# Antibody edits at the surface of an Hpt domain

The target is an Hpt domain-containing protein from Abyssibacter: MNQQPACDLVALQELLGDASVVQEICRLFLSSSSEARAGMEHHAQTGDDRAFAREAHKLKGICGNVQAIRLRGICEELELSSESLPSRWTRLQPALDRELTLVRGLIKSTVGN

The starting antibody Fv, with heavy (HC) and light (LC) chains each numbered sequentially, is: VH: QVQLVQSGAEVKKPGSSVKVSCKASGGSVSFFAISWVRQAPGQGLEWMGWISSMYGAINYAQKFQGRVIITADESSNTAYMELNSLKSEDTAVYYCAKAYPVFDPDEDYLLLSPSSIWGQGTMVTVSS VL: DIVLTQTPLSLPVSLGDQASISCRSSQSLLYSDGNNYLHWYLQKPGQSPKLLIYKASNRESGVPDRFSGSGSGTDFTLKISRVEAEDLGVYFCSQTLQPDSVTFGAGTKLELK

This is the structural model for those sequences.
């Protein structure tokens, strides 16, 4: 049974045709996703909805760079949902962290080769 | 490997419209951007616009704003460029080209990386 | 729009010559990531343009090492160390620093004396 991968770095390599560009995108994802995740946690705790949505937006954007479609969808819902920040964070954080762990794992193996 | 195959040559009258197709294979238009560039006979290259379905982004060159419509149909894996109100100076070869948008989270900015993948070109001749 | 000025517009050569083509930008093409978003293309007669150099100095896959790009900010150069017959055609520089205003230079025709 075929499953959609957490991200498709082999397809990305084929489309870009340059391993150094893929390495650059992967390194950007690792650093920026860590910053965005920490920011989302902080702003959820302080109740700063606008700052929270900004961090979700950043993470959503870099998911596109690595074709992490499922993770991107979770980020989009965290950014744009009309649900209160405490409620949507409680509901979506487990899926966010699961998908983020999967994507980061794949990317680390690519950067570390 | 991604390939882009464009629709055939067209002859049009001034004031009409043309819609050029660009069908992708070996990759999905959902992932990469399609840029449109034209070249009048004996002239240089002129960028018209681009589309990225991943980022929901469409950009048109200011010169063509209001006359050009660029779309992508993910189900047929085909991008389109429609140019309206044609004039004789619109006589050109129209190219589609693959590009790769990269989001910069620090600047909240979407950059384009070019590629070698271009369609074969579509000659559009506008004459009375 | 960022204007790209290429010189010369015509460059007659003999096979085996070194060739040098200049592209000057009306604004700096250096982005905050340290890259210059200036690219070089070759268009052979009857063909679509083909990417040679991206981000000022990076050779695209399959491009011979006799091609090199250099420069930063506003001044960029494409060099061919030993011109071969397959190198004849029109060379364009292009900038993608402004994704809403992509521009090309006017072109440099590399041709036999």
């Amino acid at each position: 049974m075929n499953q959609q991968p957490a991200c498709d770095l082999v397809a990305l390599q084929e489309l870009l045709g340059d391993a150094s560009v893929v390495q650059e995108i992967c390194r950007l994802f690792l650093s920026s996703s860590s910053e965005a995740r920490a920011g989302m946690e902080h702003h959820a705790q302080t109740g700063d909805d606008r700052a929270f949505a900004r961090e979700a937006h950043k993470l959503k954007g870099i998911c596109g760079n690595v074709q992490a479609i499922r993770l991107r969808g979770i980020c989009e819902e965290l950014e744009l949902s009309s649900e209160s920040l405490p409620s949507r964070w409680t509901r979506l954080q487990p899926a966010l962290d699961r998908e983020l762990t999967l994507v980061r794992g794949l990317i680390k193996s690519t950067v570390g080769n | 490997q991604v390939q882009l195959v464009q629709s055939g040559a067209e002859v049009k009258k001034p004031g009409s419209s043309v819609k050029v197709s660009c069908k992708a294979s070996g990759g999905s238009v959902s992932f990469f951007a399609i840029s449109w560039v034209r070249q009048a006979p004996g002239q240089g290259l002129e960028w018209m616009g681009w589309i990225s379905s991943m980022y929901g982004a469409i950009n048109y060159a200011q010169k063509f704003q209001g006359r050009v419509i660029i779309t992508a149909d993910e189900s047929s894996n085909t991008a389109y460029m429609e140019l309206n109100s044609l004039k004789s100076e619109d006589t050109a070869v129209y190219y589609c080209a693959k590009a790769y948008p990269v989001f910069d989270p620090d600047e909240d900015y979407l950059l384009l990386s070019p590629s070698s993948i271009w369609g074969q070109g579509t000659m559009v001749t506008v004459s009375s | 729009d960022i204007v790209l000025t290429q010189t010369p517009l015509s460059l007659p050569v003999s096979l085996g010559d070194q060739a040098s083509i200049s592209c000057r930008s009306s604004q700096s093409l250096l982005y905050s990531d340290g890259n210059n978003y200036l690219h070089w293309y070759l268009q052979k007669p009857g063909q679509s343009p083909k990417l040679l150099i991206y981000k000022a100095s990076n050779r695209e896959s399959g491009v011979p090492d006799r091609f090199s790009g250099s420069g930063s900010g506003t001044d960029f150069t494409l060099k061919i160390s030993r011109v071969e017959a397959e190198d004849l055609g029109v060379y364009f520089c292009s900038q993608t620093l402004q994704p809403d205003s992509v521009t090309f230079g006017a072109g440099t025709k590399l041709e036999l004396k």

All structures and effects on binding described here are computed, not measured.

## The surface around target Gly61 and Gly64

Design 1 makes the edit HC Y55F. HC Tyr55 lies against target Gly61 and Gly64 and hydrogen-bonds to the backbone and side chain of target Asn65. The modelled interaction gets stronger, and this design becomes the incumbent, the best so far and the base for further edits. Phenylalanine keeps the glycine contacts without the bonds, while HC Tyr100 gains hydrogen bonds to the backbone of target Leu15 and Leu16. Glycines leave a helix face open to a flat ring, and the hydroxyl's bonds may not have repaid the cost of shedding water.

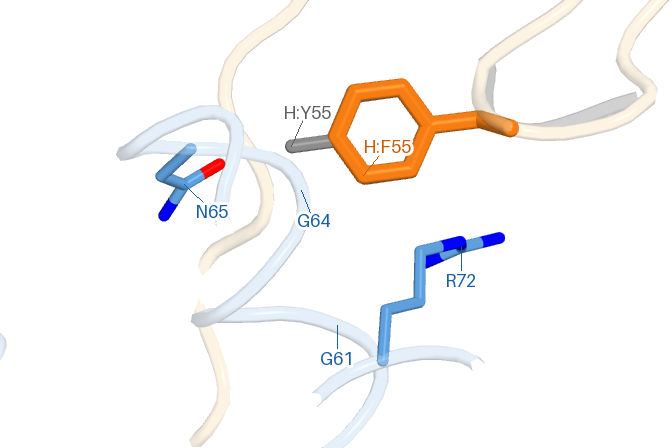
HC Y55F beside target Gly61, Gly64 and Asn65, with the old side chain gray, the new one orange and target residues blue. Here and below, any dashes link polar atoms that lie close in one sampled model; the text counts only contacts that most of the models share.

Design 2 tries HC F55Q/D108R, replacing that ring and an aspartate hydrogen-bonded to target His57. The pair is predicted to be very harmful. The glutamine bonds to target Asn65 and the Gly61 backbone, while the arginine sits near target Arg54. Lost ring packing and charge repulsion could both contribute.

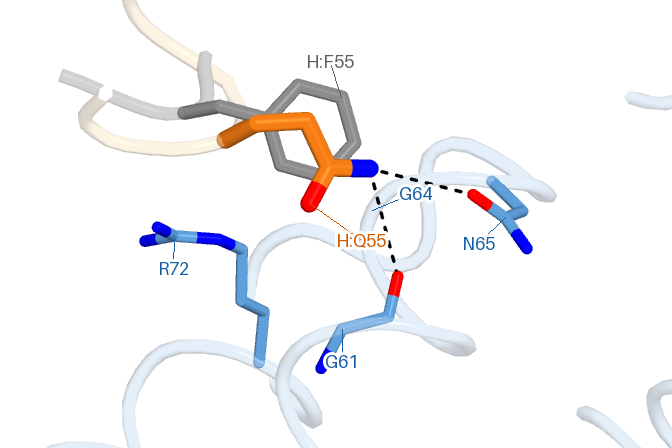
HC F55Q with target Gly61, Gly64 and Asn65.

Design 3 brings HC F103T/P105V. HC Phe103 covers target Gly61 and bonds through its backbone to target Asn65; HC Pro105 rests against target Lys58 and Ile62. The modelled interaction gets much weaker. No reliable bound arrangement emerges, so contacts cannot explain the loss.

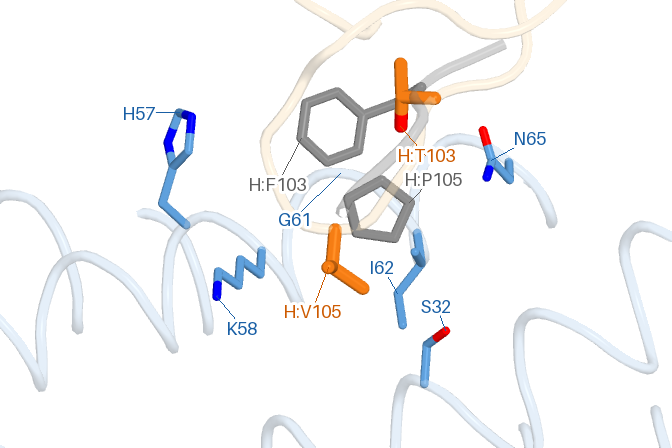
HC F103T/P105V with target Lys58, Gly61, Ile62 and Asn65.

Design 4 carries HC F31L/M54F. HC Phe31 touches target Gln67 and Ile69, while HC Met54 meets target Gly64 and Ile69 and bonds through its backbone to target Arg72. The edits are predicted to be harmful. Leucine keeps target Gln67, adding a backbone bond, and the new ring spreads onto target Gln67 and Arg72. HC Tyr100, however, loses its bonds to the target backbone, so local gains may disturb the fit elsewhere.

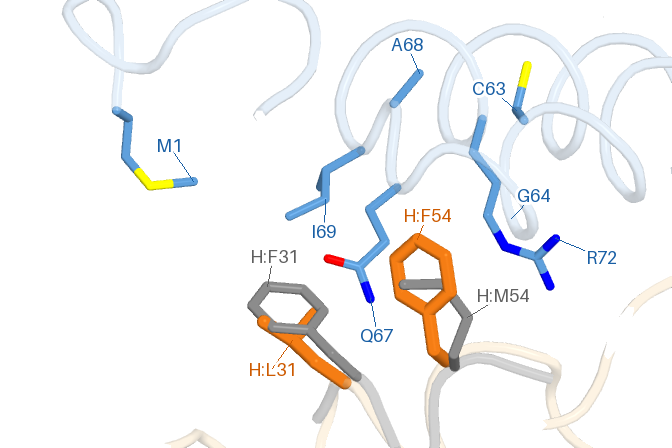
HC F31L/M54F with target Gly64, Gln67, Ile69 and Arg72.

Design 5, HC F32Y/F55Y, adds hydroxyls to the rings facing target Leu15 and the target glycines, respectively. The modelled interaction weakens. HC Tyr32 still touches target Leu15 and HC Tyr55 regains its bonds to target Asn65, but HC Lys98 loses hold of that leucine. Undoing the first edit probably explains some of the decline.

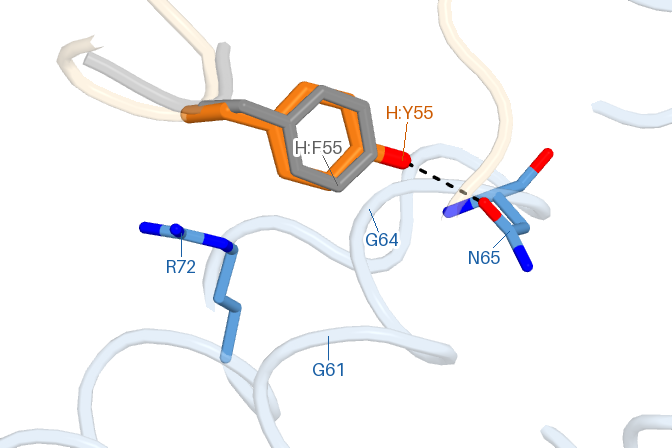
HC F55Y with target Gly61, Gly64 and Asn65.

## The CDR-H3 loop and its neighbours

Design 6 applies HC P105W to the proline against target Lys58 and Ile62. This edit alone is predicted to be very harmful. Tryptophan also reaches target Ser32, Glu35 and Ala36, but the antibody shifts, and HC Lys98 and Tyr100 lose their bonds to target Leu15. The site probably cannot take such bulk, and proline may also help shape the loop.

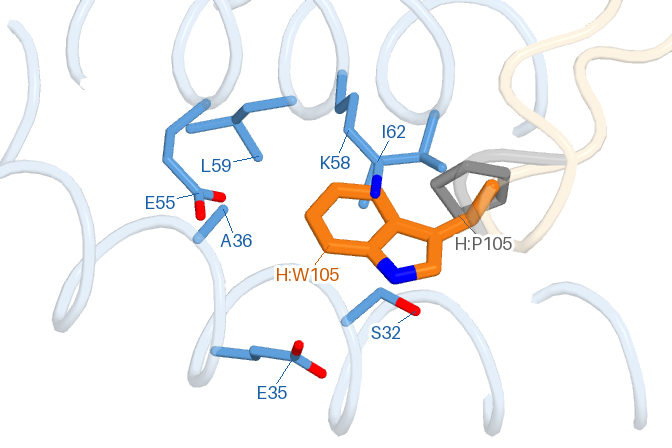
HC P105W with target Ser32, Glu35, Ala36, Lys58 and Ile62.

Design 7, HC V102K, replaces a valine that only grazes target Ile25 and Asn65. A weaker modelled interaction follows, although the lysine forms a salt bridge with target Glu24. That bridge may not offset the cost of drawing charged groups out of water.

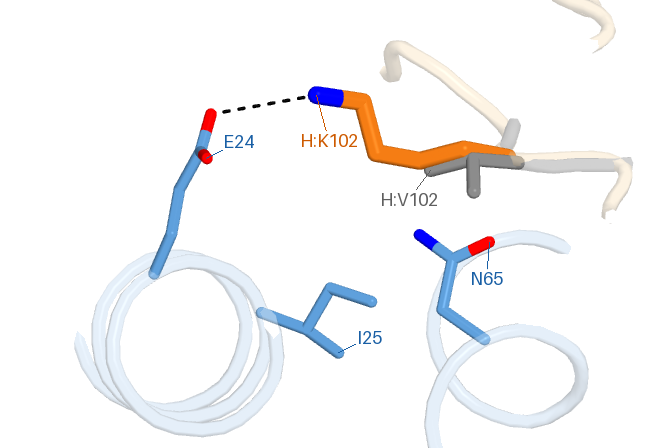
HC V102K with target Glu24, Ile25 and Asn65.

Design 8 combines HC M54G/K98N. The methionine touches target Gly64 and Ile69; the lysine lies along target Leu15 and bonds to its backbone. The combination is predicted to be harmful. Glycine retains only the backbone bond to target Arg72, and asparagine finds no lasting partner. Shortening these side chains probably sacrifices useful packing.

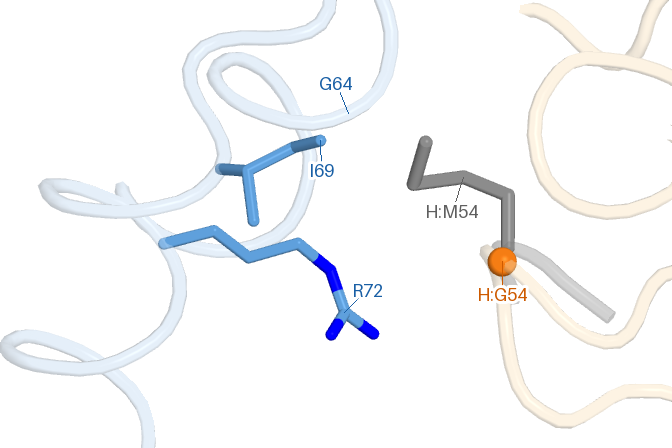
HC M54G with target Gly64, Ile69 and Arg72.

Design 9 introduces HC F31Q/Y100E. HC Phe31 meets target Gln67 and Ile69, while HC Tyr100 leans on target Leu15 and Leu16 and bonds to their backbone. The modelled interaction weakens sharply, with no dependable placement of the antibody. A charge among leucines is a plausible cause, but there are no contacts to confirm it.

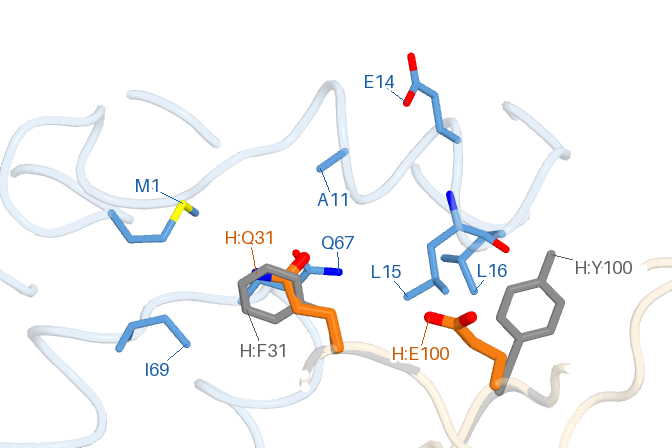
HC F31Q/Y100E laid onto the incumbent's pose, with target Leu15, Leu16, Gln67 and Ile69.

Design 10, HC F103N/P105R, changes the ring over target Gly61 and the proline beside target Lys58 and Ile62. It is predicted to be very harmful. The bound geometry is uncertain, so repulsion between the arginine and target Lys58 is only a guess.

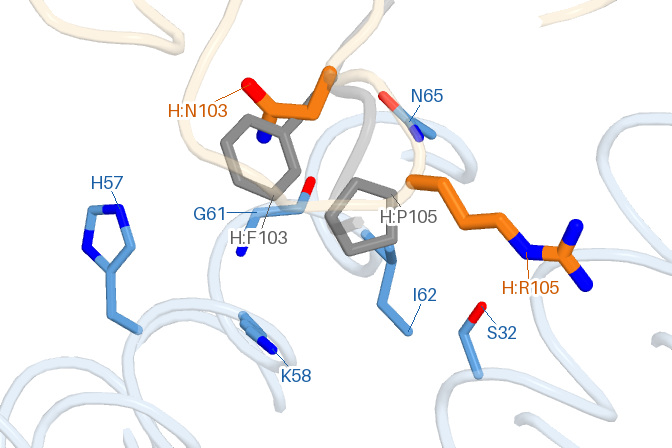
HC F103N/P105R laid onto the incumbent's pose, with target Lys58, Gly61 and Ile62.

## The rings along the target's glycine-bearing helix

Design 11 uses HC M54S/F103V, altering the methionine at target Gly64 and Ile69 and the ring at target Gly61. The modelled interaction becomes far weaker. Smaller side chains may leave the helix poorly covered, though no trustworthy complex is available to show it.

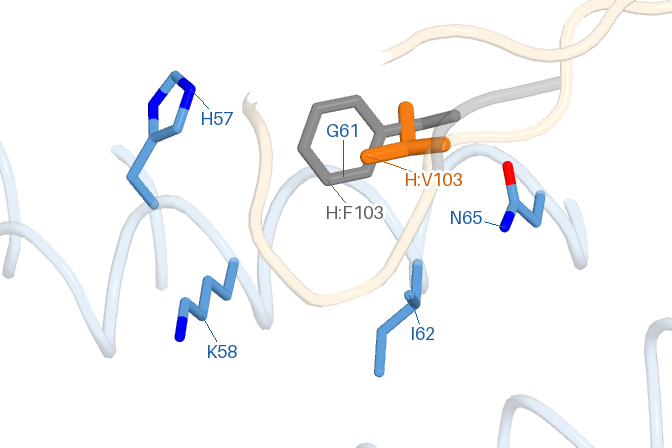
HC F103V with target Lys58, Gly61 and Asn65.

Design 12, HC F32W/F55W, enlarges the rings at target Leu15 and the target glycines. Together the edits are predicted to be very harmful. HC Trp55 still covers the glycines, but HC Trp32 scarcely reaches target Leu15, and HC Lys98 and Tyr100 lose their bonds to it. The added bulk seems to loosen the fit around that leucine.

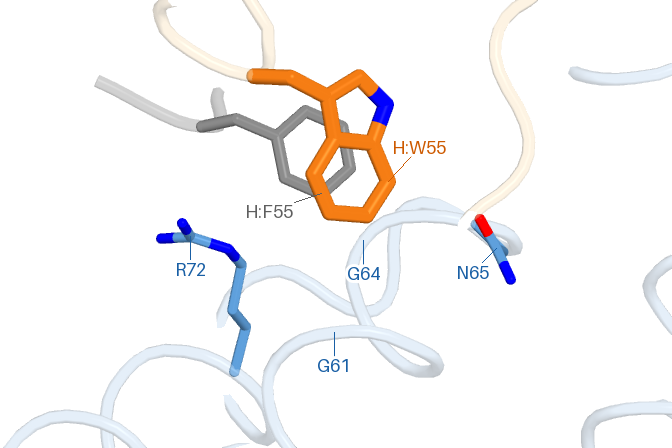
HC F55W with target Gly61, Gly64 and Asn65.

Design 13 makes HC F31Y/F103L, at the rings touching target Gln67 and Ile69 and target Gly61, respectively. The result is a much weaker modelled interaction, with no settled pose to interpret. Losing the flat ring at HC position 103 may matter, but that edit is not tested alone.

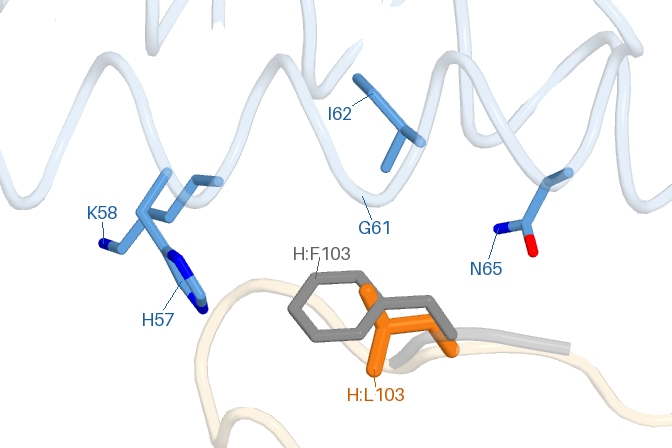
HC F103L with target Lys58, Gly61 and Asn65.

Design 14 pairs HC F103Y/LC D33N. HC Phe103 lies over target Gly61, whereas LC Asp33 has no persistent target contact. The pair is predicted to be helpful, and both edits enter the incumbent. Tyrosine keeps the glycine contact and the backbone bond to target Asn65 and adds packing against target Lys58; LC Asn33 remains unengaged. Extending the ring is a plausible benefit, though an indirect LC effect cannot be excluded.

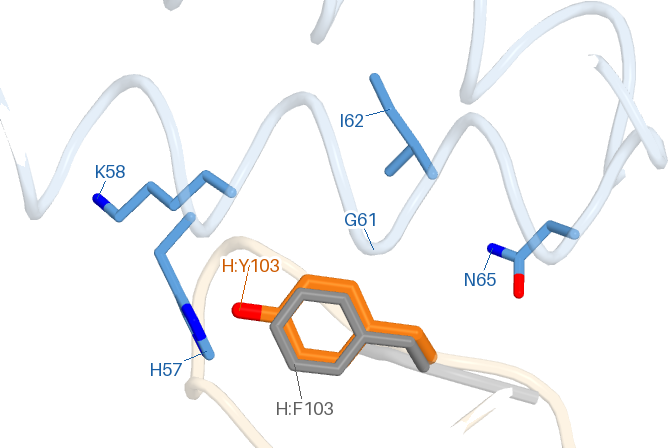
HC F103Y with target Lys58, Gly61 and Asn65.

Design 15, HC F55I/Y103Q, replaces the rings that together span target Lys58, Gly61 and Gly64. The modelled interaction gets far weaker, and the antibody has no well-defined position. This fits a preference for aromatic side chains here, without showing which loss matters more.

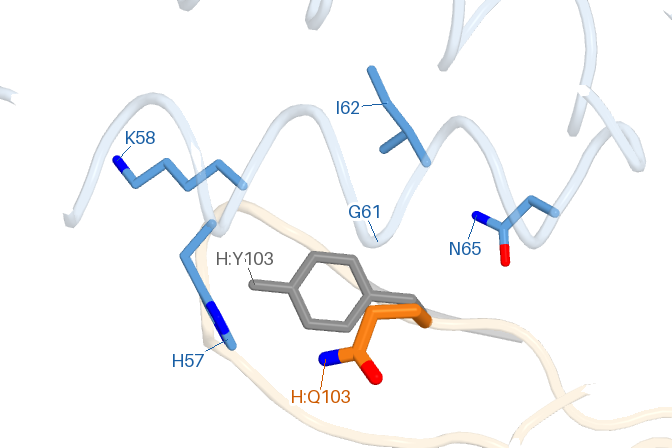
HC Y103Q with target Lys58, Gly61 and Asn65.

## Target Gln67 and the leucine patch

Design 16 carries HC F31K/S115F. HC Phe31 touches target Gln67 and Ile69, while HC Ser115 makes no consistent target contact. The modelled interaction strengthens, making this the incumbent. Lysine lies against target Gln67 and adds a backbone hydrogen bond to it, HC Phe115 finds no stable target partner, and HC Phe55 loses target Gly61. These contacts do not clearly explain the gain, since design 4 made the same bond.

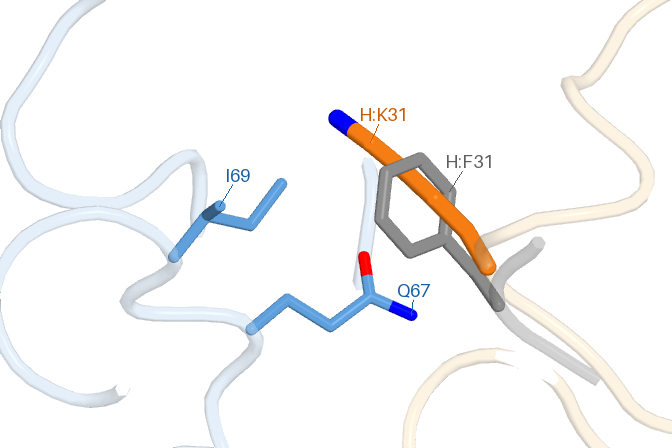
HC F31K with target Gln67 and Ile69.

Design 17 tries HC Y100K/LC K55P. HC Tyr100 now contacts target Leu12, Leu15 and Leu16 and bonds to the backbone of target Asn65; LC Lys55 just brushes target Val21. The edits are predicted to be harmful. HC Lys100 keeps only target Leu15 and Leu16, the proline makes no lasting contact, and LC Tyr54 loses its bond to target Asp18. A new salt bridge from HC Lys31 to target Asp8 apparently fails to compensate.

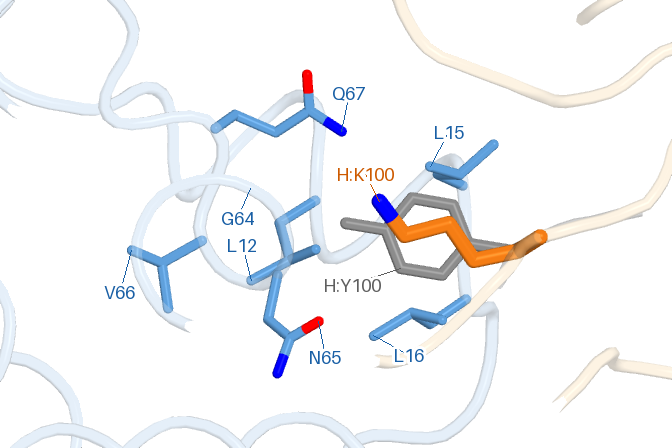
HC Y100K with target Leu12, Leu15, Leu16 and Asn65.

## The whole interface

Design 16 is the overall best, with a modelled interaction much stronger than the starting antibody's. It carries HC F31K/Y55F/F103Y/S115F and LC D33N: VH: QVQLVQSGAEVKKPGSSVKVSCKASGGSVSKFAISWVRQAPGQGLEWMGWISSMFGAINYAQKFQGRVIITADESSNTAYMELNSLKSEDTAVYYCAKAYPVYDPDEDYLLLSPFSIWGQGTMVTVSS VL: DIVLTQTPLSLPVSLGDQASISCRSSQSLLYSNGNNYLHWYLQKPGQSPKLLIYKASNRESGVPDRFSGSGSGTDFTLKISRVEAEDLGVYFCSQTLQPDSVTFGAGTKLELK

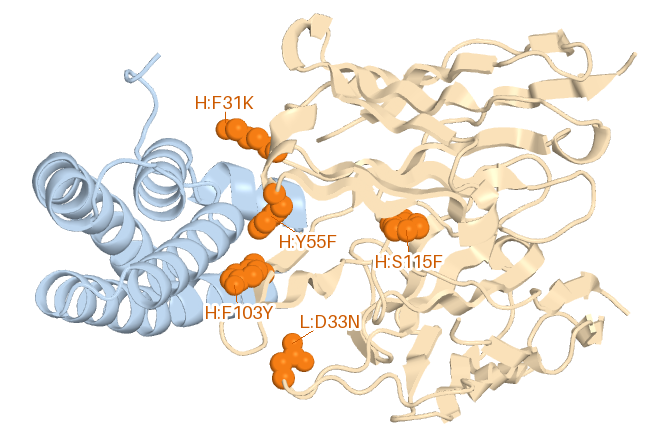
The final complex, with the target pale blue, the antibody pale orange and side chains that differ from the start as orange spheres.

The predictions favor single aromatic rings along the helix bearing target Gly61 and Gly64: phenylalanine at HC position 55 and tyrosine at HC position 103. Beside them, they favor compact HC Pro105 against target Leu28, Lys58 and Ile62, and flexible, nonpolar HC Met54 against target Ile69. HC Phe32, Lys98 and Tyr100 hold the target's leucine patch, with small, nonpolar HC Val102 at target Ile25. HC Asp108 and LC Tyr54 supply hydrogen bonds to target His57 and Asp18, while HC position 31 can do without a ring.

The predictions argue against tryptophan at HC position 105 and lysine at HC position 102. Less directly, because the evidence comes from paired edits, they disfavor removing the rings at HC positions 55, 100 and 103 or enlarging those at HC positions 32 and 55. Overall, they favor preserving the fit at both the target's glycines and Leu15 over adding a contact at its expense.